# Shaping a minibinder against fission yeast Tum1

The surface this binder covers is a patchwork of helix, strand and loop, where leucines, a tryptophan and prolines lie among charged side chains. It belongs to Tum1, a probable 3-mercaptopyruvate sulfurtransferase from Schizosaccharomyces pombe.

Target sequence: MFSVGKKISFILPIKGVLQKLKDNAQKTVLLDATWYLPTDTKNGKKEYLESRLPGAQYFDIDEAKDHKNPLPHMLPPADEFASYVGKLGIDRNTNVIIYDRKGFFSSPRVFWTFKVFGHEHVFLFPNAFNAWKTEGLELETGEPRTPKPVVYEGAKLNKDLVASFDDIVKVIESPDAAGVHIVDARAHERFLGNVPESRPGLASGHIPTSINIPFTETTAAGITAPKPEEDLEKVFSSHGLTDKSVPIITSCGSGVTASVLFAALKECGFKDVRVYDESWSGYGKRANEDSSLLATGP

Starting binder, a helical protein of 81 residues: DLTEVEKYILLAYWLFTLAREVLEEGKYDEALELVNLALKYAHRAHELSKKYGHTDLAEEAKRMIEEIEKLRQEIEDAMQS

In silico complex, binder last:
Amino acid sequence: MFSVGKKISFILPIKGVLQKLKDNAQKTVLLDATWYLPTDTKNGKKEYLESRLPGAQYFDIDEAKDHKNPLPHMLPPADEFASYVGKLGIDRNTNVIIYDRKGFFSSPRVFWTFKVFGHEHVFLFPNAFNAWKTEGLELETGEPRTPKPVVYEGAKLNKDLVASFDDIVKVIESPDAAGVHIVDARAHERFLGNVPESRPGLASGHIPTSINIPFTETTAAGITAPKPEEDLEKVFSSHGLTDKSVPIITSCGSGVTASVLFAALKECGFKDVRVYDESWSGYGKRANEDSSLLATGP
Amino acid sequence: DLTEVEKYILLAYWLFTLAREVLEEGKYDEALELVNLALKYAHRAHELSKKYGHTDLAEEAKRMIEEIEKLRQEIEDAMQS
């Protein structure tokens, strides 16, 4: 836990990670959540099998999903989440520390997933590989350890962290009365509708009333780490997000980078933040068929 | 900002604890690899703490080495079954 005079942060520097491991190593699991866009030549699972932070397990966001839903990366049912993480040696009392090789890209999606199912002892470790190597610490190579499976009790979806399409519709039908900000993490040209979506059948544009904060505005050194809290507050306030009590729904293409915004907003003390899990993959199809759901431009 | 000595001590603790877990799972070769790495870091911490005059850290590293060596012996004993 970080000290008196600051709110408790779930984003840990290497010193905090090492302290948690010292204090409770048998109840702490490191998760490699590395994921790349389908167009990328890299593969997160393959990289994990070659090297990893010592003892890390791999969390595959393309495996830990709702396999009955054609949309990408949808949250799994609670019992399937429990079974998946239990096979990684994670129970309800386990401290989970999540990193990805890009720094601060896919690990927030996994962080949000744990929070959604009620796991409170979950943390992010940005810039993990660089920090580890800079400290002169060795990586683990060779065959990864297979953990002893455990039973995960009490996974239950927390609806306060997830937004549905119906939630979006309510906001756009009565934006002033709803009092909710919809924040789009996608690149600006996709938000404007100036470029086609890579998937067929998706409209180009954005959710009416939404504001665009491309997730890279919240990161430093590319996507290596989140910006410091003071700089994050400036990013959000420059987009009109100053009242920490106002509900926010984040969206993106498929829910991965919306979770980056989720983590950044929570770090800044925003109290009511939800991720729209379908994001544009679901919404854009509907908007292609119903122009009242679509906005373009600034 | 951890001193060089303190970071080796912390890493040695973590590897020692992980080696114990792996031993309980019956994965003796993996446990031996981890415990030998833990020893490497504990010895490095002891060496540096003595070089820099950090008496308290030197004593801590020495106690760690003793505990890690006891675990290594336990692993080696289990491997002789």

All structures and shifts in binding described here are computed, and none has been checked by experiment.

## L11M, Y13L and E30R

The starting binder has no reliable placement on the target. What happens with L11M and Y13L in its first helix and E30R in its second?

Prediction: Binding is expected to stay just as poor. The placement remains uncertain, so the start is retained.

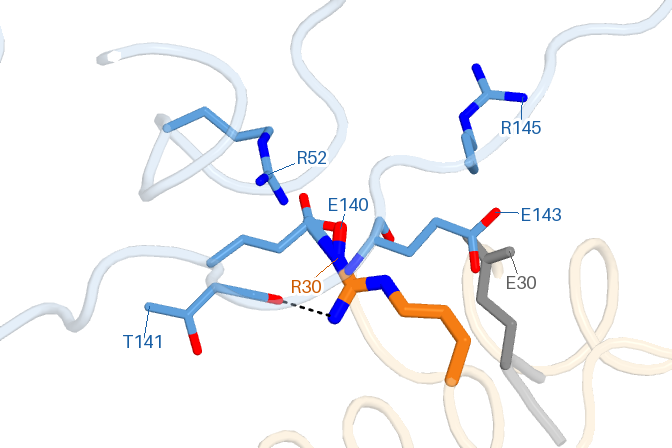
E30R with target R52, E140, T141, E143 and R145; the old side chain is gray, the new one orange and target residues blue. The close-ups each come from a single predicted structure, whose polar contacts are dashed; a bond that most other predictions lack is treated as absent in the text.

## V22Y and L37I

Neither V22 in helix 1 nor L37 in helix 2 has defined contacts. How do V22Y and L37I fare?

Prediction: The predicted effect is neutral. This candidate also finds no convincing position and is dropped.

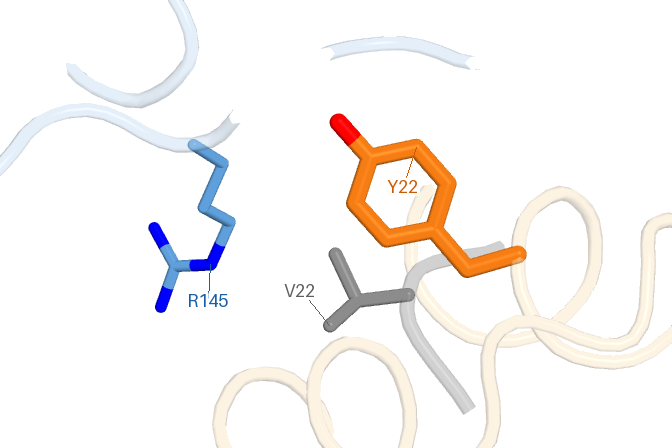
V22Y with target R145.

## L10I, V22Y and E33Q

Again from the unplaced start, what about L10I and V22Y in helix 1 with E33Q in helix 2?

Prediction: The trio is predicted to boost binding greatly, giving the best design so far. Binder I10 rests against target K22, Y22 hydrogen-bonds to target E140 and lies against R145, and Q33 hydrogen-bonds to target T141. Tyrosine's hydroxyl and ring plausibly suit this charged loop, but V22Y did not rescue the previous candidate, so credit belongs to the combination.

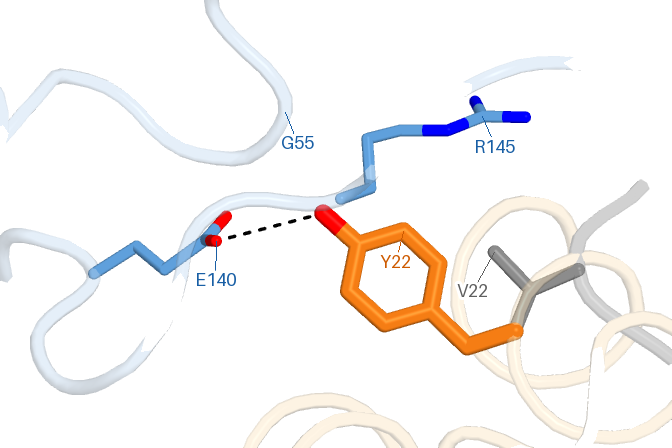
V22Y with target G55, E140 and R145.

## T17E and E30R

Binder T17, in helix 1, touches target Q26, while E30 sits against the like-charged target E143. What do T17E and E30R do?

Prediction: The predicted effect is strongly negative, and the pair is set aside. The binder loses its defined placement, leaving no contacts to explain why.

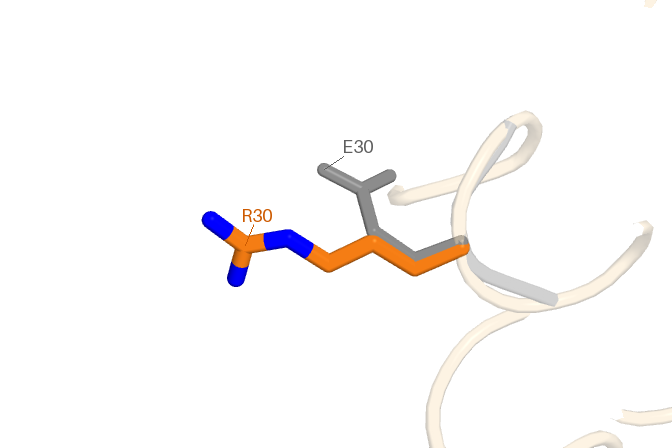
E30R, with the old binder overlaid on the new pose and no target residue close enough to draw.

## I10D, L11M and E25H

Along helix 1, I10 touches target K22, L11 meets target L18 and L137, and E25 forms a salt bridge with target R145. What follows from I10D, L11M and E25H?

Prediction: These substitutions are predicted to diminish binding sharply, and the candidate is discarded. No dependable placement survives. Charging a hydrophobic contact or removing the salt bridge could be responsible.

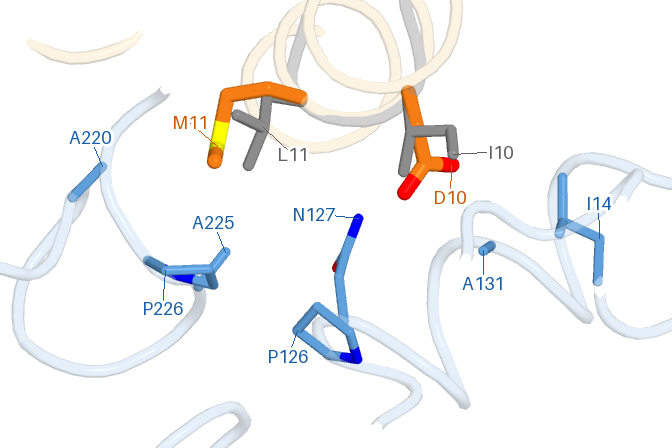
L11M and I10D, with the old binder overlaid on the new pose and target residues including I14, P126 and N127.

## L11M, T17E and E30R

Binder L11 still touches target L18 and L137, with T17 at target Q26 and E30 at target E143. How do L11M, T17E and E30R work together?

Prediction: The predicted effect is positive, and all three carry forward. M11 keeps both leucine contacts and reaches target W132, R30 touches target G142, and E17 has no lasting partner.

Only L11M separates this candidate from the T17E and E30R pair, so methionine makes the difference here, perhaps because its flexible chain fits the hydrophobic patch better. It was not enough in either earlier combination.

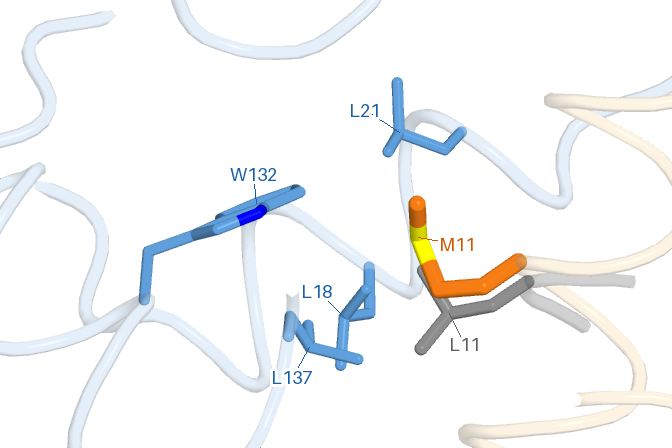
L11M with target L18, L21, W132 and L137.

## L2P, T3E, E17L and L34M

In helix 1, L2 touches target L18, while T3 and E17 lack stable partners. L34 in helix 2 grazes target E140. What comes of L2P, T3E, E17L and L34M?

Prediction: A large boost to binding is predicted, making this the best design so far. E3 forms a salt bridge with target K15, M34 settles against target E140, and the unchanged E6 pairs with target K22. P2 and L17 make no persistent contact in this model. The added charge pairs may help, though no substitution is isolated.

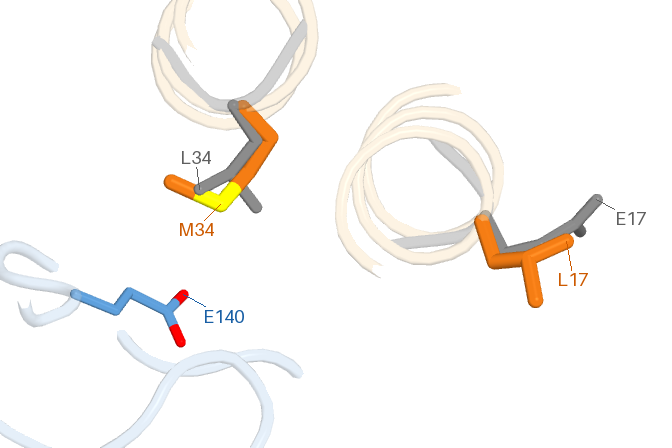
L34M and E17L with target E140.

## E3D

Binder E3 pairs with target K15. Does shortening it through E3D matter?

Prediction: Predicted binding is about the same, so E3 stays. Aspartate keeps the salt bridge, suggesting that either acid can reach the lysine.

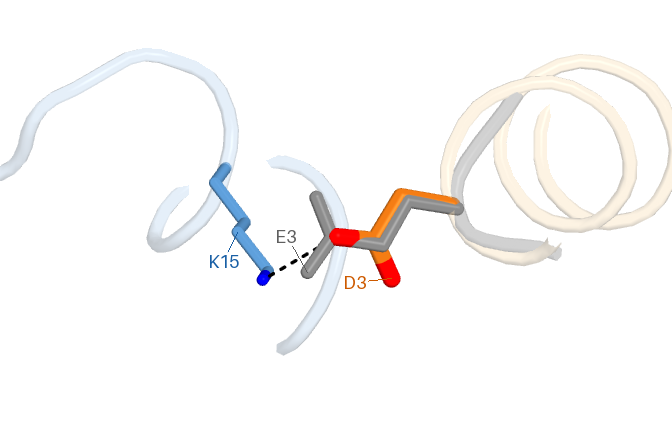
E3D with target K15.

## L17Y

Binder L17 has no consistent partner. What does the bulkier L17Y bring?

Prediction: The predicted effect is neutral, and leucine remains. Y17 touches target Q26 and binder E25 pairs with target R145, but binder E6 and I10 lose contacts with target K22 and L21, respectively. Gains and losses may cancel.

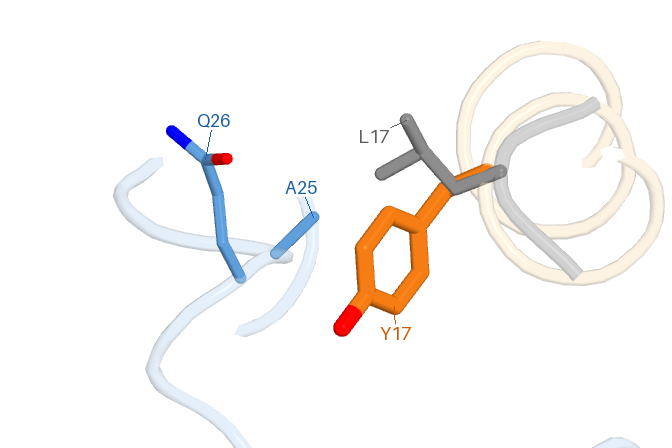
L17Y with target A25 and Q26.

## P2L and R72L

Neither P2, at the binder's tip, nor R72, in helix 3, holds on to the target. What about P2L and R72L?

Prediction: Binding is expected to be essentially unchanged, and neither is kept. The leucines also make no stable contact, which probably explains the indifference.

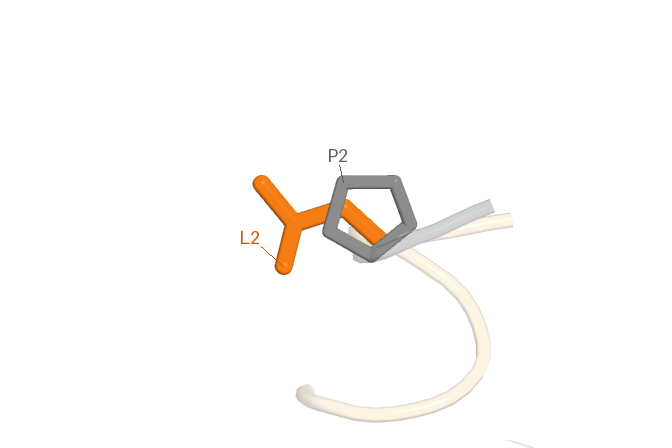
P2L, with no target residue near enough to show.

## P2L and L17Y

With binder P2 and L17 both lacking regular partners, how does combining P2L and L17Y play out?

Prediction: No appreciable change in binding is predicted, and the best design so far stands. The contacts shift as they did with L17Y alone, so position 2 seems to add little.

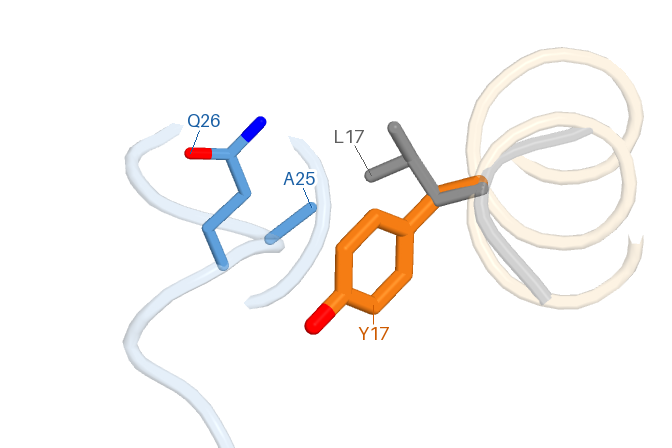
L17Y beside target A25 and Q26.

## R20E and M64L

R20 in helix 1 and M64 in helix 3 have no sustained contact with the target. What is the effect of R20E and M64L?

Prediction: The pair is predicted to boost binding and is adopted. Neither new residue engages the target, so contacts do not explain the gain. Altered overall charge or helix packing might contribute.

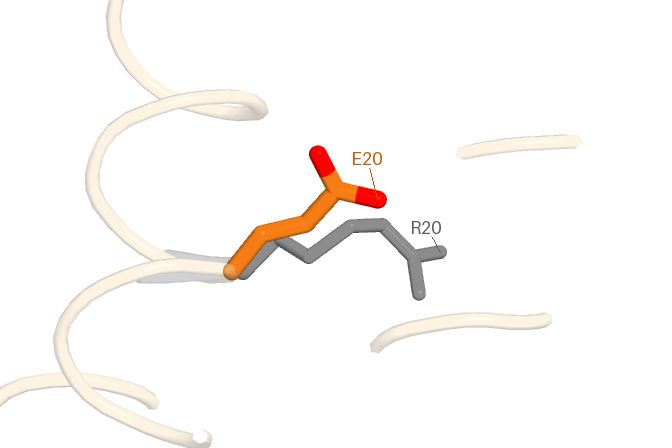
R20E, with no target residue within drawing range.

## K7H and R30H

K7 in helix 1 lies against target L18 and L137 and forms a salt bridge with E135. Binder R30 now pairs with target E140 and hydrogen-bonds to the backbone of T141 and E143. How do K7H and R30H compare?

Prediction: The predicted effect is large and negative, so K7 and R30 stay. H7 hydrogen-bonds to target E135 and H30 to the target E143 backbone, but both salt bridges vanish. Histidine, shorter and mostly uncharged, is probably a poor substitute at one or both sites.

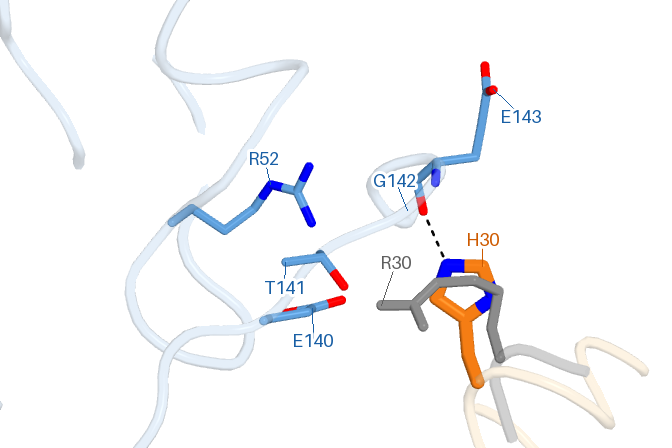
R30H with target R52, E140, T141, G142 and E143.

## Y8H

Y8 in helix 1 only brushes target E135 and L137. What does Y8H change?

Prediction: It is predicted to diminish binding, and tyrosine is retained. H8 has no lasting contact, and binder E6, I10 and M11 lose contacts with target K22, L21 and L18, respectively, despite gains farther along the helix. The larger ring may help seat this stretch.

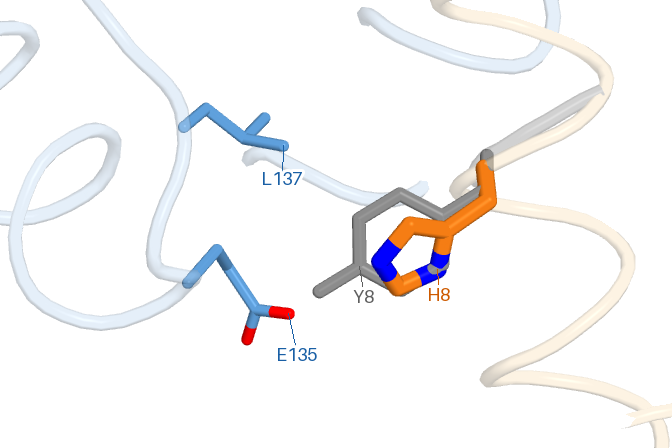
Y8H with target E135 and L137.

## What this target wants from a binder

The best design overall is the candidate that added R20E and M64L, predicted to bind far better than the start. It also carries L2P, T3E, L10I, L11M, T17L, V22Y, E30R, E33Q and L34M.

Final sequence: DPEEVEKYIIMAYWLFLLAEEYLEEGKYDRALQMVNLALKYAHRAHELSKKYGHTDLAEEAKRLIEEIEKLRQEIEDAMQS

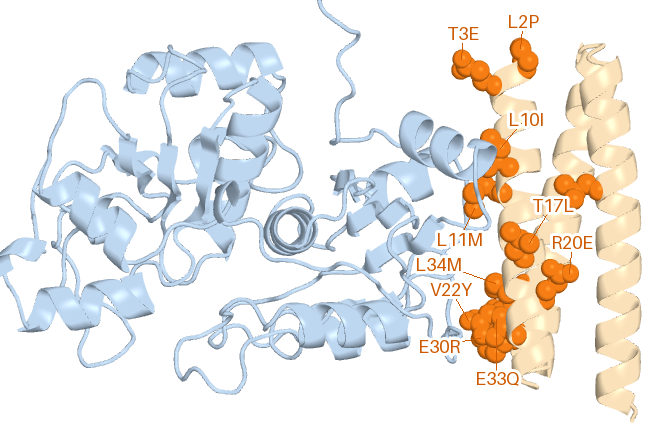
The final complex, with the target pale blue, the binder pale orange and side chains that differ from the start as orange spheres.

The predictions favor a hydrophobic face on helix 1. Binder I10 and M11 cover target L18, L21, W132 and L137, while binder W14, L15 and L18 gather around target P54. For the target loop from E140 to R145, they favor tyrosine at binder position 22 and arginine at 30, both able to hydrogen-bond to its backbone, with M34 alongside.

Complementary charges complete the modelled interface: acids at binder positions 3, 6, 21 and 24 face target K15, K22, R145 and K148, and lysines at 7, 27 and 40 face target E135, E143 and E138.

The predictions argue against histidine at position 8, histidines at 7 and 30 together, and the combination containing I10D and E25H. They also disfavor T17E with E30R unless methionine occupies position 11.